User: The target is a bacterial cupin: MDRSLFPDLIQSLPEFDGPFDAYRLAAERCEVLFASYPAGTVIAAHTHPSRNAGVITAGELILTRGEQEERYGVGEWYQLEPEEQHAARFEVATSEIEFWFKV

The starting nanobody is: EVQLVESGGGVVQPGGSLRLSCAASGFTYDNYSMYWYRQAAGIERELIASIFFYDTAVYVDSVKGRFTISRDNSENTMYLQMNSLRAEDTGLYYCATYQRVNGKKTVVWGQGTLVTVSS

Structure prediction before any mutation:
Amino acid sequence: MDRSLFPDLIQSLPEFDGPFDAYRLAAERCEVLFASYPAGTVIAAHTHPSRNAGVITAGELILTRGEQEERYGVGEWYQLEPEEQHAARFEVATSEIEFWFKV
Amino acid sequence: EVQLVESGGGVVQPGGSLRLSCAASGFTYDNYSMYWYRQAAGIERELIASIFFYDTAVYVDSVKGRFTISRDNSENTMYLQMNSLRAEDTGLYYCATYQRVNGKKTVVWGQGTLVTVSS
């Protein structure tokens, strides 16, 4: 995990207990993940009921939804609707802040 | 010590249903996520369904609409309801959770339960 990509205060948060590395902040209406993805990471196409938003803090996200590929660089935001099918890949090491809104 | 025990696998015809269970013990109730993986012969284990914060369920495309993950936190048990089974669903099914031991994240696996879908 590349802990140097987030400020010390964020690094003091509990870590996400899942298949990717993230710091976790529970809020009343959403879960916020401060996530890091190594270069070469591929996340297969999937769906979830949460509405999500995210912003790239380093690197680049390649987001696929339907037949479209979208690229998001530093400072760029994306949003996913409930049950929207999507896949992701990261050709370079990437960090992002992910907002997973409660259903 | 965290332990996971899968059950409910078996032999079923295409189009049939099975319900897998994963009984968990040895960890605190208030902050864990649970995962189902499957492994077909000659292939690495693949994550197919997750249930985590606020019981948010995530599914890969190959099982969406056919499989349902759920859990009963009072019984410390997770379930995978598998409907409309296909031959390609054949494999060993594992439940998993992630734990931190001395600051290091490790995966805890169950022993696996075999699902065979054959005509």

Where do they meet?

Model: The nanobody's CDR1 and CDR3 face an acidic target stretch, Glu15 to Asp21. CDR2 covers target Phe16, Leu33 and Trp100 and, with nearby framework, the loop around target Thr47. Numbering is sequential along each chain, not by antibody convention. All structures and outcomes here are computed predictions, not measurements.

User: Does the nanobody swap Lys105Val bring stronger binding than the start?

Model: No, predicted binding weakens sharply. Lys105 in CDR3 hydrogen-bonds to the backbone of target Gly18 and Phe20 and forms a salt bridge with target Asp21. Valine's short, uncharged side chain can do neither, which may be why this candidate has no reliable pose.

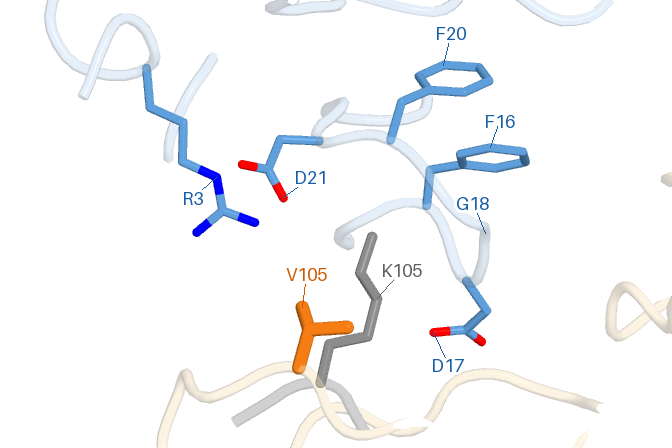
Lys105Val near target Gly18, Phe20 and Asp21, with the old side chain gray, the new one orange and target residues blue. Here and below, any dashes link polar atoms that lie close in one sampled model; the description keeps to bonds found in a majority of the models.

User: Is binding impaired by Val58Tyr/Gln99Arg?

Model: Yes, severely, in the prediction. Val58 in CDR2 rests against target His46, His48 and Trp100, while Gln99 in CDR3 has no lasting contact. The candidate cannot be placed confidently, and this pair alone cannot show which swap is responsible.

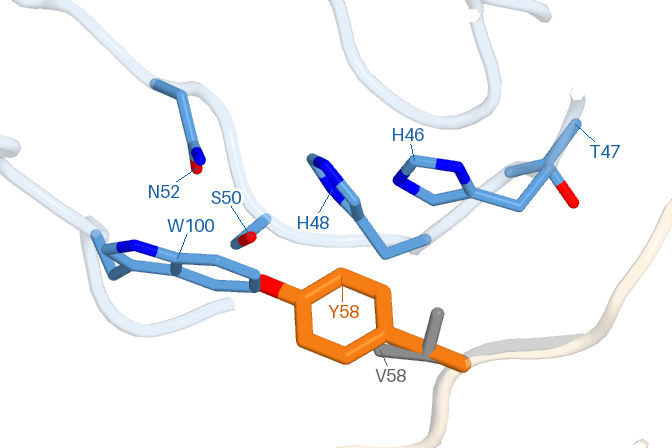
Val58Tyr, overlaid on the earlier pose, near target His46, His48 and Trp100.

User: Consider Val58Tyr alone. Does it raise, lower or preserve binding?

Model: It greatly lowers predicted binding, again leaving the pose uncertain. This swap is therefore harmful by itself, probably because tyrosine's ring overfills the space valine occupies.

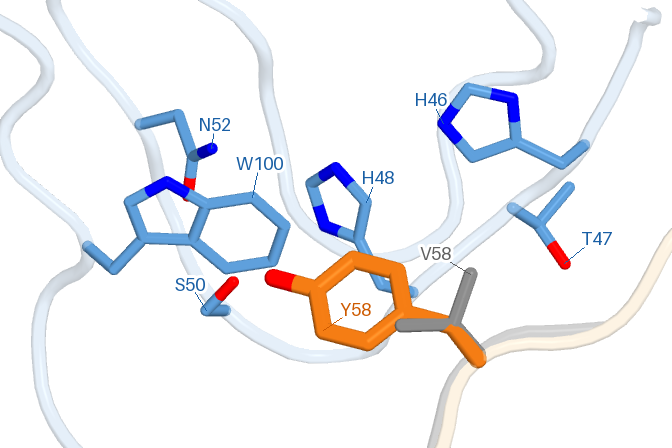
Val58Tyr alone, overlaid on the earlier pose, beside target His46, His48 and Trp100.

User: Does Lys105Asn strengthen binding?

Model: No, modelled binding weakens, though less than with valine, and no dependable pose emerges. Asparagine can donate hydrogen bonds, but the site around target Asp21 seems to need lysine's reach and charge too.

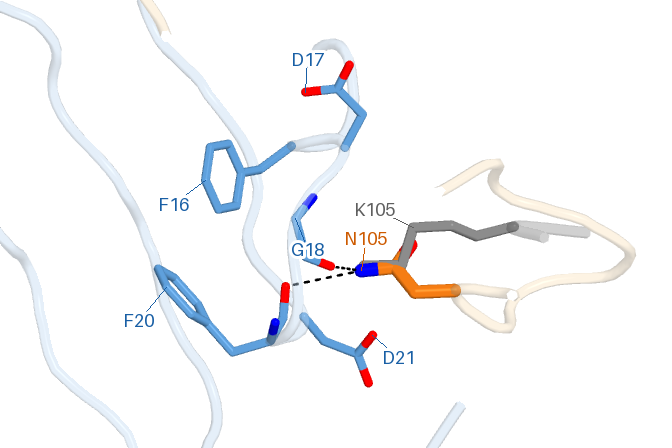
Lys105Asn beside target Gly18, Phe20 and Asp21.

User: Is binding impaired by Phe53Leu?

Model: Yes, a large loss is predicted. Phe53 in CDR2 lies against target Phe16, Glu31, Leu33 and Trp100. With leucine the docking is unresolved, suggesting that this patch needs a broad ring as well as hydrophobicity.

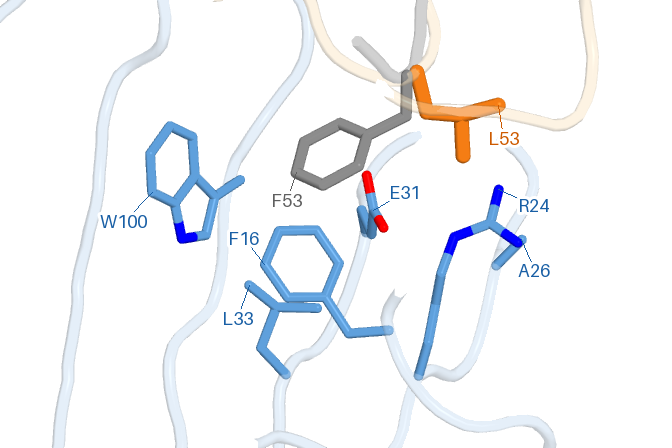
Phe53Leu among target Phe16, Glu31, Leu33 and Trp100.

User: Take Phe53Gln/Tyr98Thr. Does binding rise, fall or hold?

Model: It falls steeply in the model, with no trustworthy pose. Glutamine puts a polar amide where Phe53 meets a largely hydrophobic patch, and threonine removes the CDR3 ring lying along target Asp17, Gly18 and Pro19. Either could explain the loss.

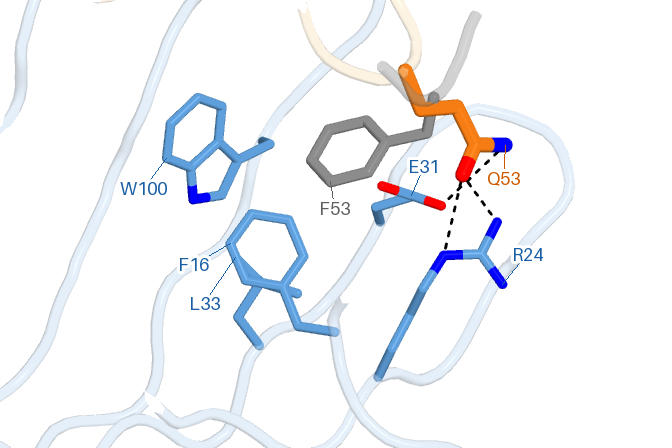
Phe53Gln near target Phe16, Leu33 and Trp100.

User: Does Ser33Arg give stronger binding?

Model: No, computed binding is far weaker. Ser33 in CDR1 only grazes target Asp17. Arginine might in principle pair with that acid, but the candidate has no clear placement, perhaps for lack of room.

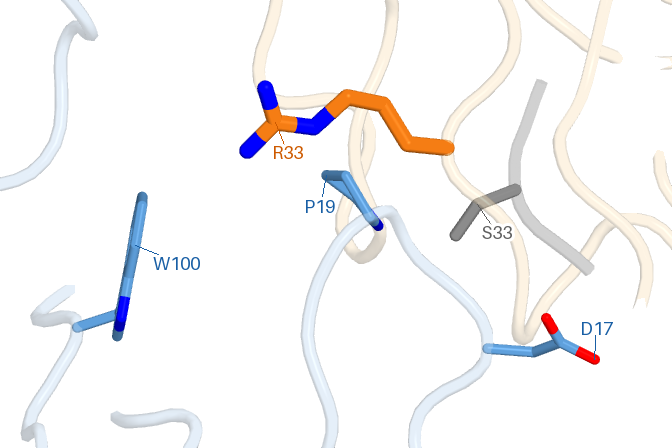
Ser33Arg near target Asp17, Pro19 and Trp100.

User: Does Val58Trp impair binding?

Model: Yes, heavily, by prediction, and the pose is uncertain. As with tyrosine, a large ring seems not to fit where valine meets target His46, His48 and Trp100.

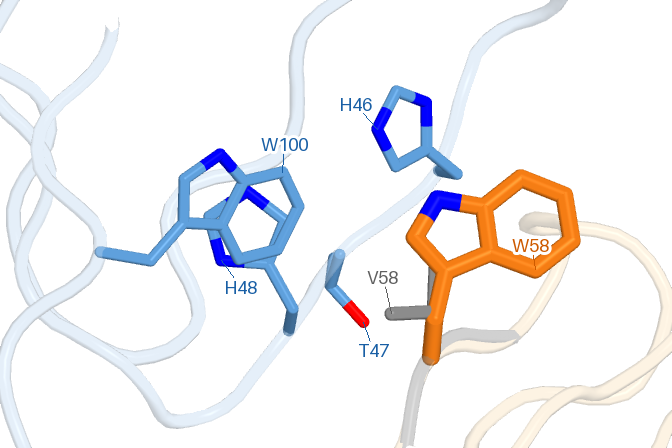
Val58Trp beside target His46, His48 and Trp100.

User: Consider Thr56Ile/Ala57Thr. Does it raise, lower or preserve binding?

Model: It raises predicted binding and replaces the start as the current lead. In CDR2, Thr56 contacts target Pro49 and Trp100, and isoleucine keeps the tryptophan contact. Binder residue 57 only brushes target Thr47, His48 and Pro49, before and after. A more hydrophobic neighbor may suit the tryptophan, but neither swap can be credited separately.

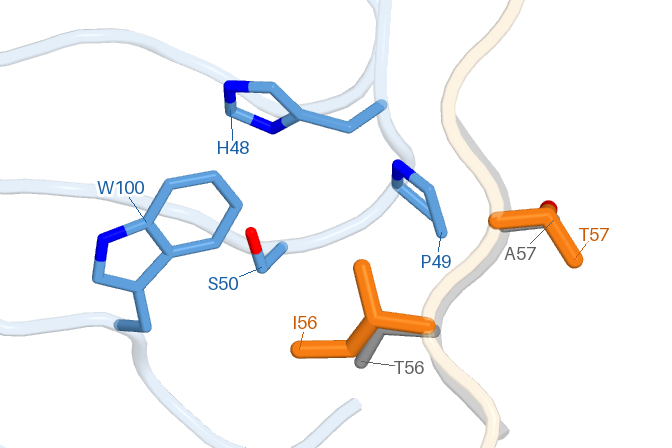
Thr56Ile/Ala57Thr near target His48, Pro49 and Trp100.

User: Does Lys105Ile bring stronger binding than the current lead?

Model: No, predicted binding is much weaker. Isoleucine touches target Phe20 and Asp21 but loses lysine's backbone hydrogen bonds and salt bridge, so packing appears a poor substitute. Binder Arg100 also ends up near the like-charged target Arg3, and binder Tyr54 stops packing against target Glu31.

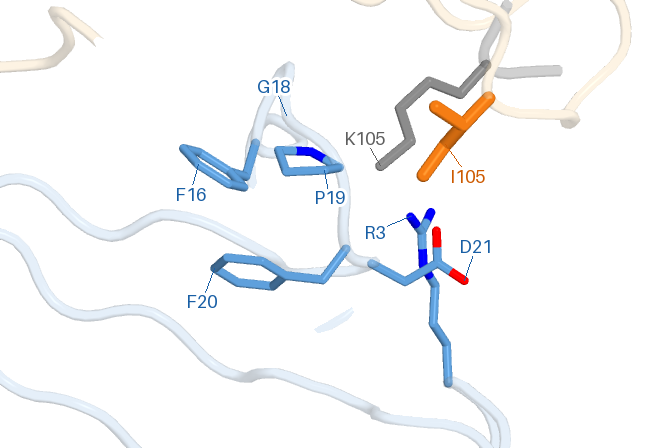
Lys105Ile with target Arg3, Phe20 and Asp21.

User: Is binding impaired by Tyr54Phe/Val58Tyr?

Model: Yes, greatly, in the model, which finds no convincing pose. Tyr54 in CDR2 sits against target Cys30, Glu31 and Lys102 and hydrogen-bonds to that glutamate. Phenylalanine lacks the hydroxyl, but Val58Tyr is already damaging alone, so the hydroxyl's worth remains unknown.

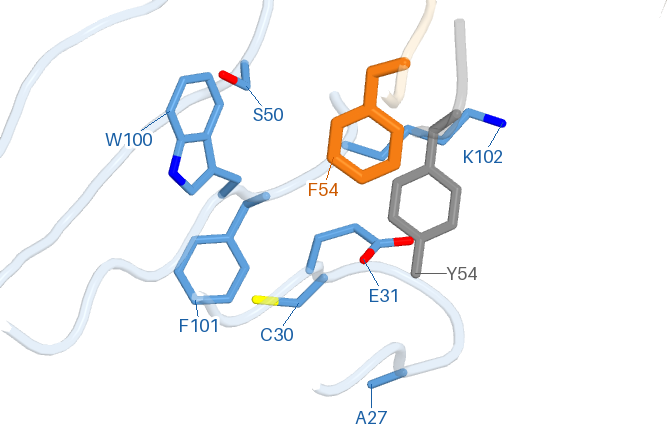
Tyr54Phe beside target Cys30, Glu31 and Lys102.

User: Take Tyr35Arg. Does binding rise, fall or hold?

Model: It is predicted to fall sharply. Binder Tyr35 hydrogen-bonds to the backbone of target Asp17 and leans on target Gly18 and Pro19. Arginine leaves the complex ill-defined, suggesting that positive charge cannot replace the ring's fit.

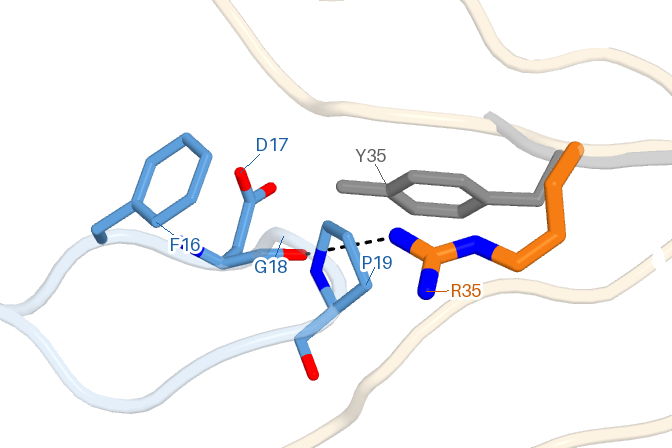
Tyr35Arg near target Asp17, Gly18 and Pro19.

User: Does Tyr98Ile strengthen binding?

Model: No, computed binding weakens greatly, without a reliable pose. Binder Tyr98 covers target Asp17, Gly18 and Pro19, and a shorter, branched side chain probably cannot span that stretch.

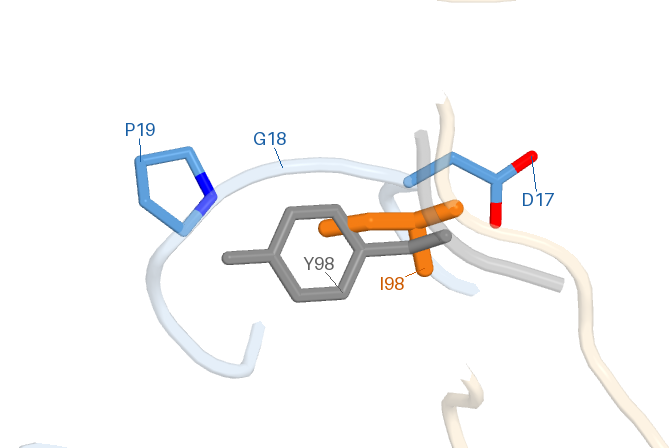
Tyr98Ile beside target Asp17, Gly18 and Pro19.

User: Is binding impaired by Ile56Lys/Arg100Ala?

Model: Yes, the expected loss is large and the docking uncertain. Lysine brings a charge to the hydrophobic contact with target Trp100. Alanine removes binder Arg100's salt bridges to target Glu15 and Asp17 and its hydrogen bond to the backbone of target Phe16. Either swap, or both, may be responsible.

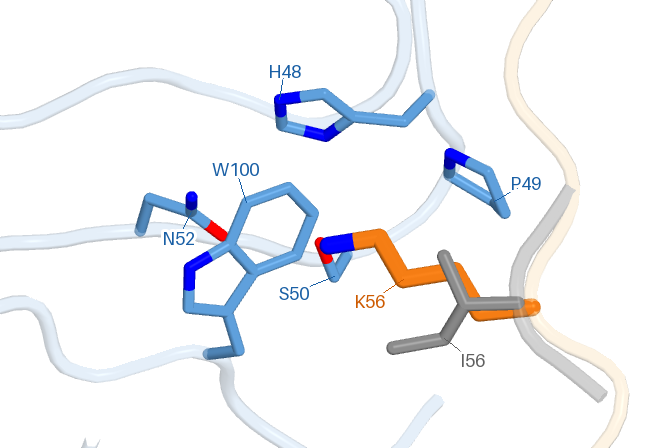
Ile56Lys, overlaid on the earlier pose, near target Pro49, Ser50 and Trp100.

User: Consider Phe52Met. Does it raise, lower or preserve binding?

Model: It raises modelled binding and joins Thr56Ile/Ala57Thr in the current lead. Both side chains at this CDR2 position contact target Phe16 and Trp100, while binder Phe53 loses a contact with target Arg24. The contacts don't explain the gain, though flexible methionine may fit the rings more easily.

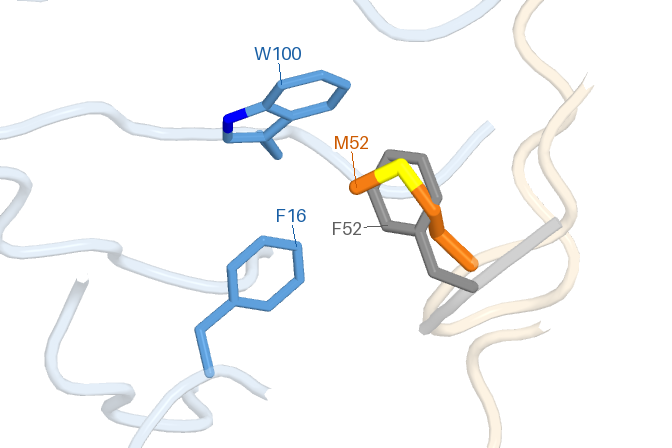
Phe52Met against target Phe16 and Trp100.

User: Does Tyr98Arg bring stronger binding than the current lead?

Model: No, predicted binding weakens. Arginine trades tyrosine's packing for a salt bridge with target Asp21 and hydrogen bonds to the backbone of target Gly18 and Phe20. Binder Lys105 loses those same hydrogen bonds, so the two apparently compete, and binder Arg100 stops packing against target Glu15. New contacts from binder Ser33, Leu47 and Phe53 seem not to compensate.

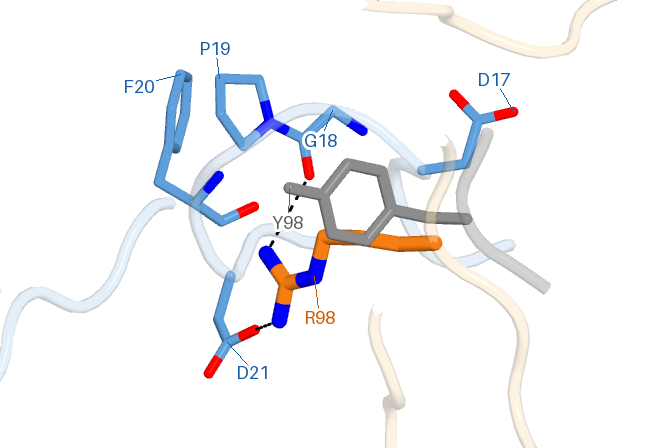
Tyr98Arg near target Gly18, Phe20 and Asp21.

User: Is binding impaired by Tyr32Pro?

Model: Not at all; predicted binding is enhanced, and the swap is kept. Tyr32 in CDR1 has no stable target contact, and proline only skims target Asp17. However, binder Tyr29 gains a hydrogen bond to that aspartate, and binder Lys105 gains one to the backbone of target Phe16. Proline may act indirectly, by shaping CDR1.

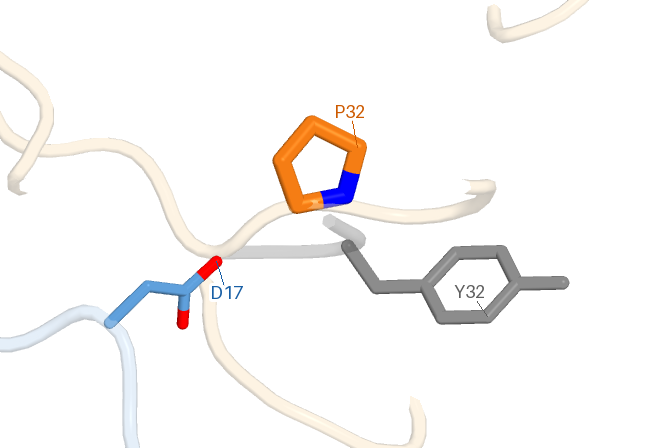
Tyr32Pro beside target Asp17.

User: Which candidate ranks highest overall?

Model: The one carrying Tyr32Pro/Phe52Met/Thr56Ile/Ala57Thr. It is predicted to bind far better than the start, with a confidently modelled interface.

Its sequence is: EVQLVESGGGVVQPGGSLRLSCAASGFTYDNPSMYWYRQAAGIERELIASIMFYDITVYVDSVKGRFTISRDNSENTMYLQMNSLRAEDTGLYYCATYQRVNGKKTVVWGQGTLVTVSS

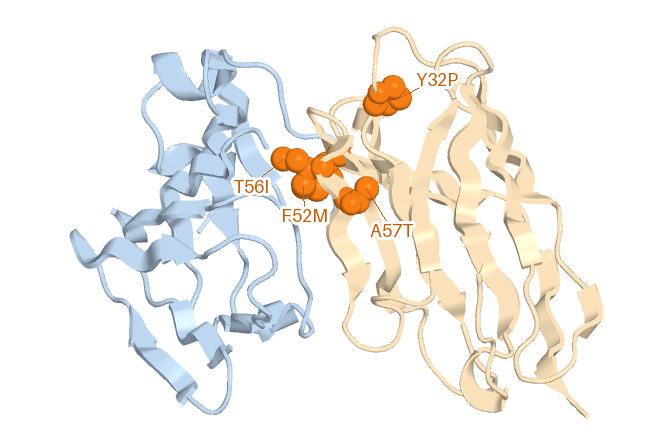
The whole final complex, with the target pale blue, the nanobody pale orange and the Tyr32Pro/Phe52Met/Thr56Ile/Ala57Thr side chains as orange spheres.

User: What does this target want from a binder?

Model: Around target Phe16 and Trp100, the predictions favor closely fitted hydrophobic side chains in CDR2: Met52, aromatic Phe53, and Ile56 together with Thr57. Beside the target's His46 and His48, they favor the binder's compact Val58.

Along the acidic stretch, they favor binder Tyr35 and Tyr98 against target Gly18 and Pro19, long, positive Lys105 reaching the backbone and target Asp21, and Pro32 in CDR1. Binder Tyr54, Tyr59, Asp61, Lys64 and Arg100 add polar contacts, though no candidate isolates their value.

The predictions argue against large rings at binder position 58, arginine at 33, losing the rings at 35, 53 or 98, and shorter, neutral residues at 105. Even beside the target's acids, added positive charge appears to be no substitute for fit.